Side-chain swaps in a minibinder against a single domain-containing protein

The target was the single domain-containing protein from the mojavensis species complex.

Target sequence: MPEQRSTKPRGSSPSNRCRSSGLIFTSLWLMLLLQLATKTEGYRAIIPIDEANPGKCIYRGDLLPEGINNGIPPCQRLTCNADGSILIEGCGKLRIDKCNRGERIYPSKPFPECCLLRYKCKRPDGVPFYIERNAAEGA

Starting binder sequence: GEELEFEIYLPKDFGKKVVPFFTPEGIHIGHIYFDEEKNEPVVVYENEKELKKLKIKKIDVIFVQ

Modelled complex:
């Protein structure tokens, strides 16, 4: 007697369908659009690897641990990469007509919170007023 | 009006390196190197379109000791 065994179709259940994938993609696009709408006024710089010290981040004669390093004055964030390069993130500085050069409100806080500046400005009638700007908002 | 300036703090010992710099979004603006004959940093702008778009007036390099 020939053995008849019907081969079951691969029961890849429809439960592997990502029906909610559209909602996830929509949320990611909304987050991306919000990031594009934020004003940024900071900078980034990269100190390349030191060929004499590969894989090591040396900053001002000191060895930085890998990863994010906060609290390094002035107001900046240093990231030691595994290859030994250093990412520097820092604040912008706004020049605003009729205002002084600005003063940091939180100089001891980690970047980017230390970037917040308060300016003393003059009205045409000579009365002073104050404004605040975050020169690294979104960084 | 408002104009944007940067103050970039670099260690004294970077002097043999070329340090590229960017907007926070990662758009390349230029690079910095140390001129050993003049004993001073040099800023080279490589993206004039982006500089004008952002109204960047000045980039100062300040050596930290």
């Amino acid at each position: 007697m020939p053995e008849q065994r019907s081969t079951k179709p691969r029961g890849s259940s429809p439960s592997n369908r990502c029906r909610s994938s559209g909602l996830i993609f929509t949320s990611l696009w909304l987050m991306l659009l919000l990031q594009l709408a934020t004003k940024t006024e900071g900078y980034r710089a990269i100190i390349p690897i030191d060929e004499a010290n590969p894989g090591k981040c040396i900053y001002r004669g000191d060895l930085l641990p890998e990863g994010i390093n906060n609290g390094i004055p002035p107001c900046q964030r240093l990231t030691c990469n595994a290859d030994g390069s250093i990412l520097i993130e820092g604040c912008g500085k706004l020049r605003i007509d009729k205002c002084n050069r600005g003063e940091r409100i939180y100089p001891s806080k980690p970047f980017p919170e230390c970037c917040l500046l308060r300016y003393k400005c003059k009205r045409p009638d000579g009365v002073p007023f104050y404004i605040e700007r975050n020169a690294a908002e979104g960084a | 009006g408002e104009e944007l300036e940067f103050e970039i703090y670099l260690p004294k010992d970077f002097g043999k390196k070329v340090v590229p710099f960017f907007t926070p979004e990662g758009i390349h603006i230029g690079h910095i190197y140390f001129d050993e004959e003049k004993n001073e940093p040099v800023v080279v702008y490589e993206n004039e379109k982006e500089l004008k778009k952002l109204k960047i007036k000045k980039i100062d390099v300040i050596f930290v000791q």

All structures here were computed, and the effect of each swap was inferred from a prediction rather than measured.

1. The first variant changed binder valine 18 to isoleucine, which left the predicted stability of the complex about unchanged. This loop residue only grazed target Pro48, and the longer isoleucine grazed target Ile46 as well, apparently too lightly to matter. The starting design remained the parent, meaning the best design so far, on which each next swap was made.

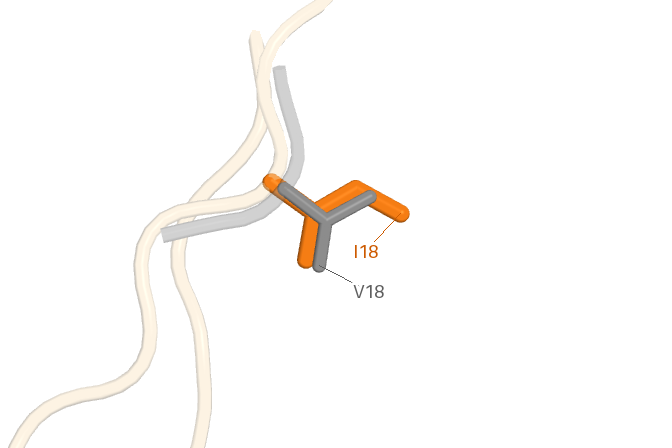
Binder valine 18 to isoleucine, with the old side chain gray and the new one orange; target residues, blue in the close-ups, are too distant to appear here. The close-ups each come from a single predicted structure, whose polar contacts are dashed; the description keeps to bonds found in a majority of the models.

2. Swapping glycine 1 to asparagine modified the binder's tip, and predicted affinity held steady. Both residues made a backbone-to-backbone hydrogen bond with target Asp97. A further bond from the glycine backbone to Asp97 disappeared at no evident cost, and the parent stayed.

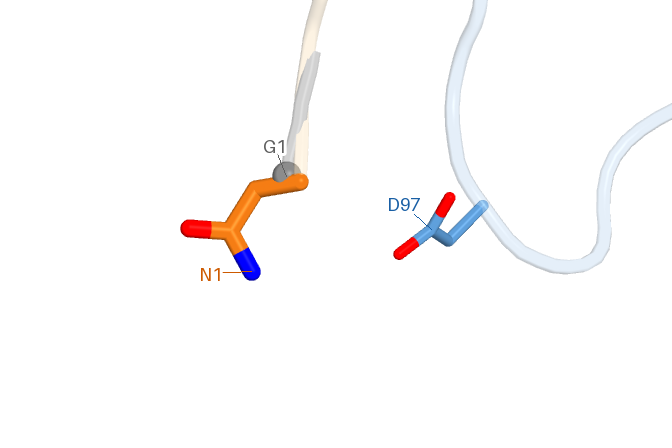
Binder glycine 1 to asparagine, beside target Asp97.

3. The proline 20 to leucine swap badly hurt predicted binding. In the binder's second strand, Pro20 had rested against target Ile46 and paired with its backbone. The variant could not be placed reliably on the target, so there were no new contacts to explain the loss, and it was dropped.

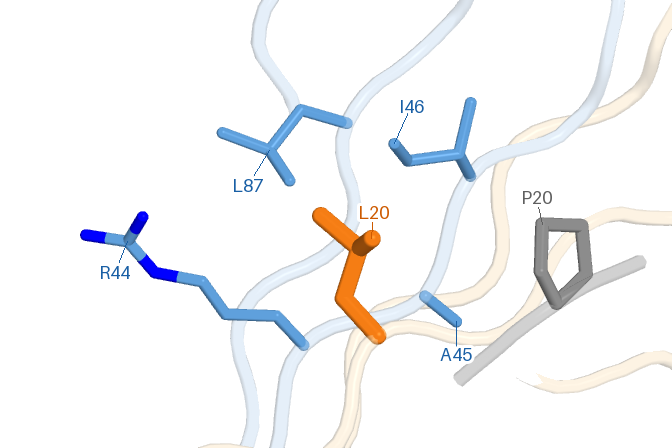
Binder proline 20 to leucine, laid onto the parent's pose, with target Arg44, Ala45, Ile46 and Leu87.

4. Once glycine 1 was changed to aspartate, the binder was predicted to be neither tighter nor weaker. Like asparagine, aspartate kept the backbone pairing with target Asp97 and lost the additional bond, suggesting that the side chain mattered little here. Glycine stayed.

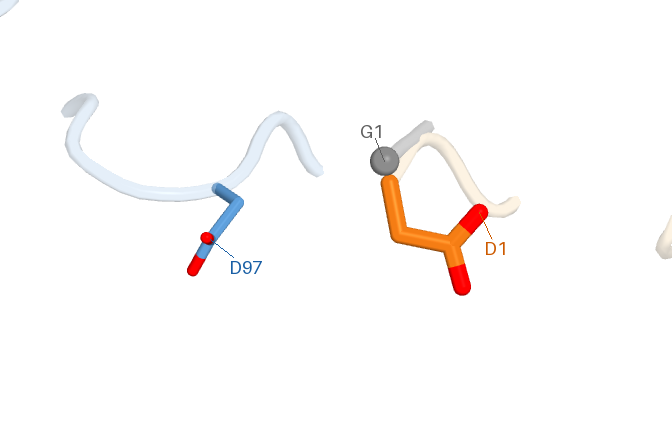
Binder glycine 1 to aspartate, beside target Asp97.

5. Modelling binder proline 24 to serine suggested better binding. The loop proline had lain against target Thr40 and Gly42, with a backbone hydrogen bond to target Arg44. Serine kept these contacts and added hydrogen bonds to Thr40 and a backbone pairing with Gly42. It offers a hydroxyl and a backbone NH, both absent from proline, which probably suited the polar groups of this target loop. This variant became the parent.

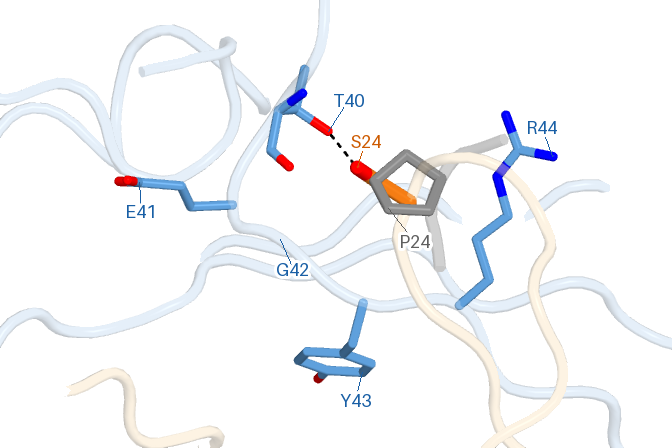
Binder proline 24 to serine, with target Thr40, Glu41, Gly42, Tyr43 and Arg44.

6. Changing binder proline 20 to isoleucine greatly destabilized the modelled complex. Where proline had paired with target Ile46, isoleucine, like leucine, gave no trustworthy arrangement to inspect. Bulky hydrophobic side chains seemed poorly tolerated here, and the parent was kept.

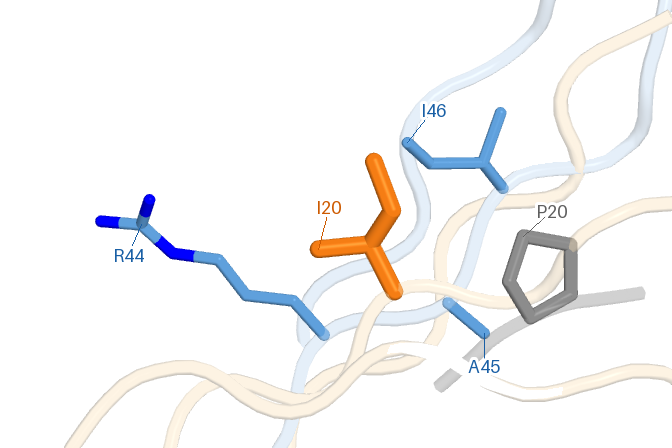
Binder proline 20 to isoleucine, laid onto the parent's pose, with target Arg44, Ala45 and Ile46.

7. Valine 18 to isoleucine was tried again, now in the binder carrying Ser24, and predicted affinity held level. Either side chain merely brushed target Ile46 and Pro48. Elsewhere, binder Glu7 settled against target Lys93 without clear benefit, and the swap was not retained.

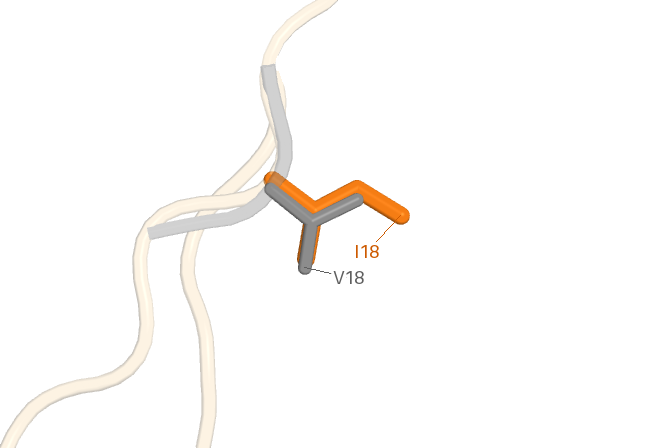
Binder valine 18 to isoleucine, with no target residue near enough to draw.

8. The phenylalanine 22 to valine swap hurt predicted binding. The binder's ring had lain against both Arg44 and Ile46 of the target. Valine preserved the backbone pairing and packing with Arg44 but no longer reached Ile46, a likely reason for the decline. Binder Val19 picked up contact with Ile46, and binder Ser24 traded its bond to target Arg44 for one to the backbone of target Gly42, but these shifts did not compensate. Phe22 stayed.

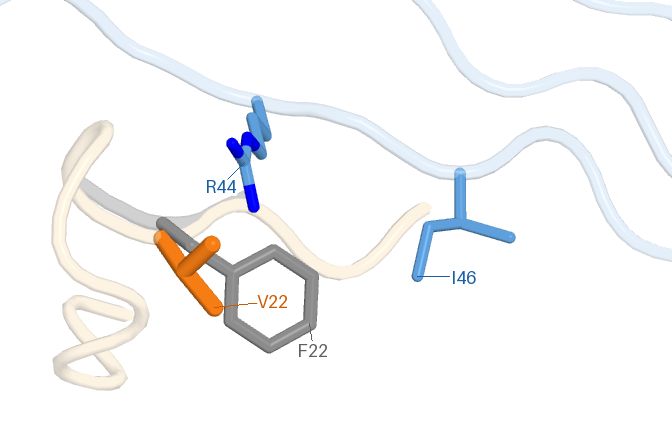
Binder phenylalanine 22 to valine, with target Arg44 and Ile46.

9. Once proline 20 was changed to glutamine, the binder was predicted to be tighter. Gln20 kept the backbone pairing with target Ile46 but gave up proline's packing there. Binder Tyr9 gained a backbone hydrogen bond to target Tyr59, binder Phe21 shifted from target Ala45 to Tyr43, and binder Pro11 lost contact with target Ile47. Proline was therefore dispensable, and size alone could not explain the leucine and isoleucine results. A flexible polar side chain may have let the strand settle more favorably, though the contacts did not establish a cause. This variant, carrying Gln20 and Ser24, became the parent.

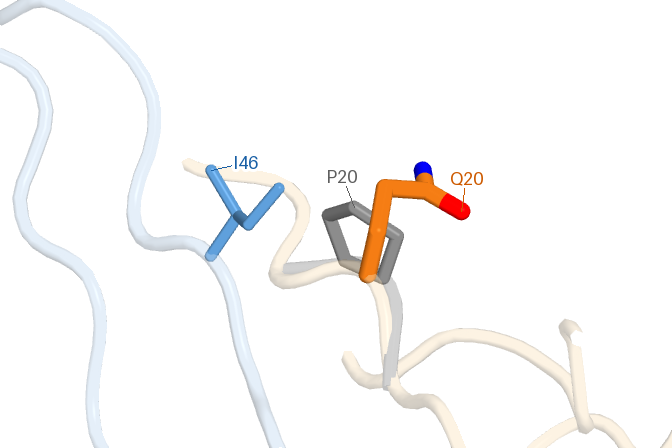
Binder proline 20 to glutamine, beside target Ile46.

10. Modelling binder phenylalanine 22 to tyrosine suggested essentially unchanged binding. Tyrosine kept the backbone pairing with target Arg44 and, unlike valine, covered both Arg44 and Ile46, supporting the idea that the ring's reach mattered. The bond from binder Tyr9 to target Tyr59 vanished with little consequence. The parent stood.

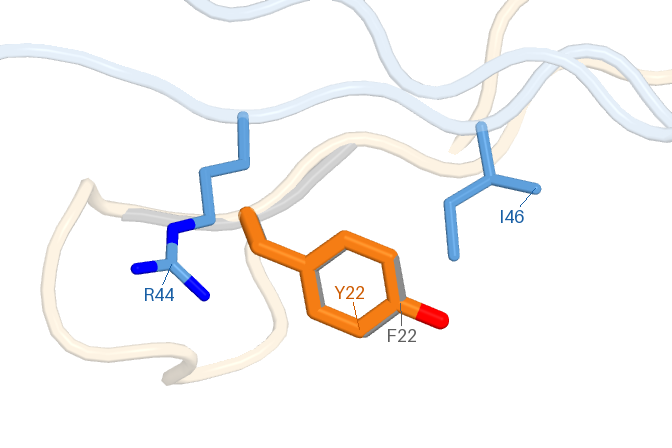
Binder phenylalanine 22 to tyrosine, with target Arg44 and Ile46.

11. Swapping binder glutamate 5 to lysine destabilized the predicted complex. Glu5, in the first strand, had leaned on target Arg95 and formed a salt bridge with it. Lysine kept only the backbone pairing with target Lys93. The salt bridge from binder Glu7 to Lys93 also went, as did the bond from binder Tyr9 to target Tyr59, although binder Leu4 gained contact with target Leu94. A positive charge probably sat poorly beside two basic target residues, and the variant was dropped.

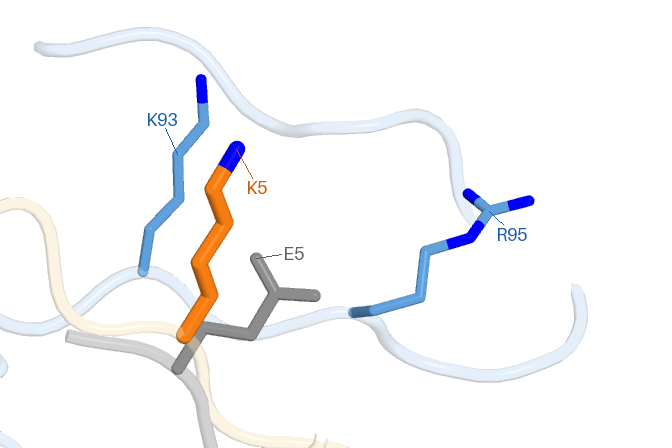
Binder glutamate 5 to lysine, with target Lys93 and Arg95.

12. Valine 64 to isoleucine altered the binder's fifth strand, and computed affinity stayed about the same. Valine had touched target Arg60, and isoleucine also reached target Tyr59. The added contact brought no clear advantage, so valine remained.

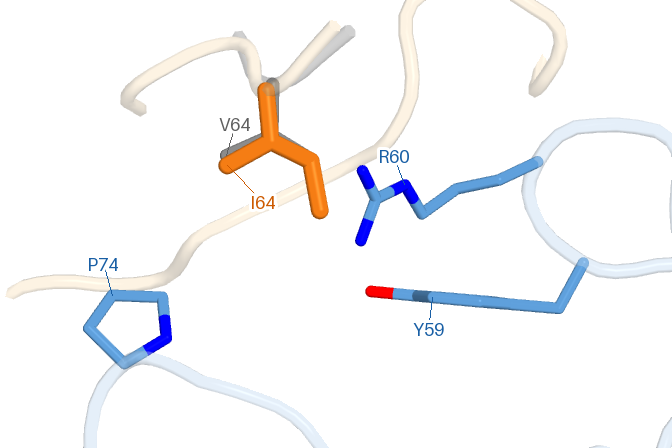
Binder valine 64 to isoleucine, with target Tyr59, Arg60 and Pro74.

13. The phenylalanine 6 to serine swap severely hurt predicted binding. From the binder's first strand, the ring had nestled against target Glu41, Gly42, Tyr43 and Gly92, bridging two stretches of the target chain. Serine scarcely reached Tyr43 and Gly92. Binder Glu7, Tyr9 and Ser24 also lost polar links to target Lys93, Tyr59 and Gly42, respectively, while binder Leu4 gained contact with target Leu94. The ring appeared to be an anchor that also positioned its neighbors, and it was kept.

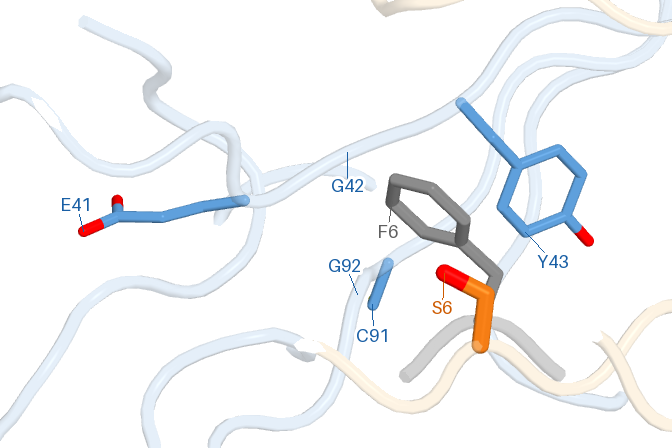
Binder phenylalanine 6 to serine, with target Glu41, Gly42, Tyr43, Cys91 and Gly92.

14. With glutamate 3 changed to aspartate, the binder was expected to hold about as tightly as before. This first-strand position paired with target Arg95 through the backbone, which the shorter acid did equally well. The parent was unchanged.

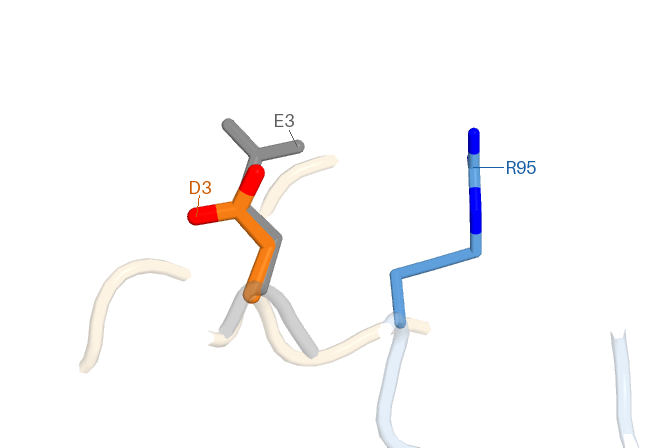
Binder glutamate 3 to aspartate, beside target Arg95.

15. The prediction for binder glutamate 2 to tryptophan suggested little change in binding. Glutamate, at the start of the first strand, had rested on target Ile96, and the large indole extended to target Leu94 too. Again, extra hydrophobic contact did not amount to a gain, and the swap was left behind.

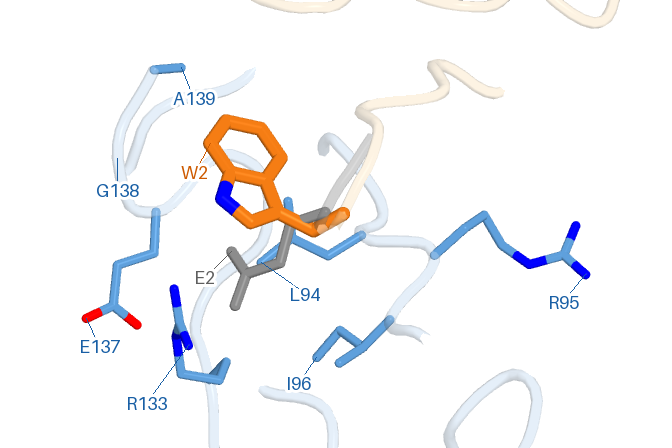
Binder glutamate 2 to tryptophan, with nearby target residues including Leu94, Arg95, Ile96 and Arg133.

16. Changing binder lysine 17 to arginine left the modelled complex about as stable as before. The loop lysine had lain along target Ile47, Pro48 and Asp50. Arginine lost Ile47, kept the other two and hydrogen-bonded to the Pro48 backbone, while binder Asp13 gained bonds to the backbones of target Arg60 and Gly61. The new bonds may have done little more than replace bonds to water, and the parent was retained.

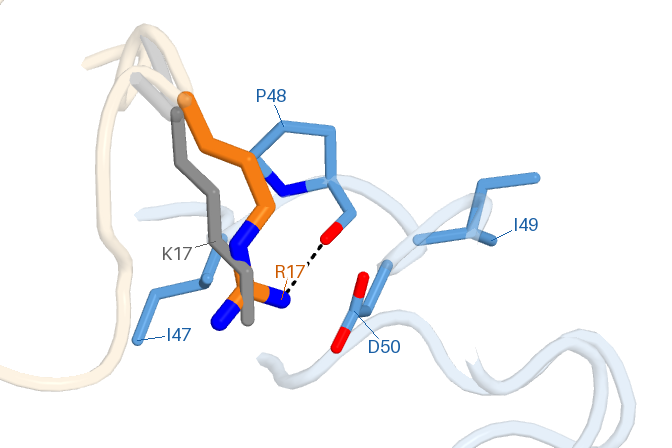
Binder lysine 17 to arginine, with target Ile47, Pro48, Ile49 and Asp50.

The best design was variant 9, which combined proline 24 to serine with proline 20 to glutamine. It was predicted to bind far better than the start, and its interface was modelled with confidence.

Final binder sequence: GEELEFEIYLPKDFGKKVVQFFTSEGIHIGHIYFDEEKNEPVVVYENEKELKKLKIKKIDVIFVQ

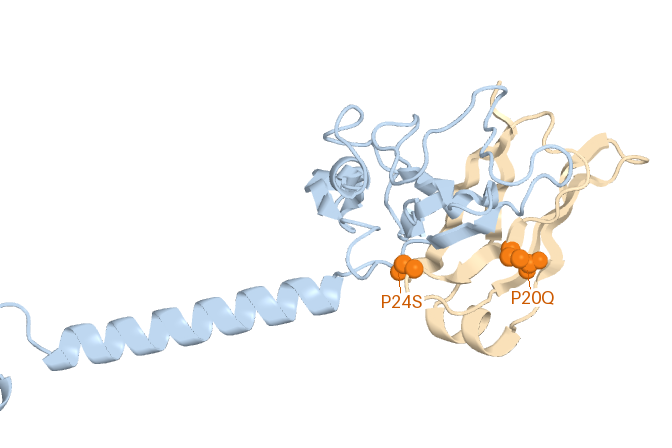
The whole final complex, with the target pale blue, the binder pale orange and the changed binder side chains, Gln20 and Ser24, as orange spheres.

Overall, the predictions favored a binder that paired backbones with two target segments, using binder positions 1, 3 and 5 along target Asp97, Arg95 and Lys93, and binder positions 20, 22 and 24 along target Ile46, Arg44 and Gly42. On that frame, they favored phenylalanine at binder position 6, an aromatic ring at 22 to span target Arg44 and Ile46, and an acid at 5 facing target Arg95. Polar residues did best at binder positions 20 and 24: glutamine in the strand, and serine bonding to the target loop, where its side-chain partner in the final model was Glu41 rather than Thr40.

The predictions disfavored small replacements for the two rings, a positive charge at binder position 5, and leucine or isoleucine at 20. The swaps tried at binder positions 1, 2, 3, 17, 18 and 64 made little difference, even when they added contacts.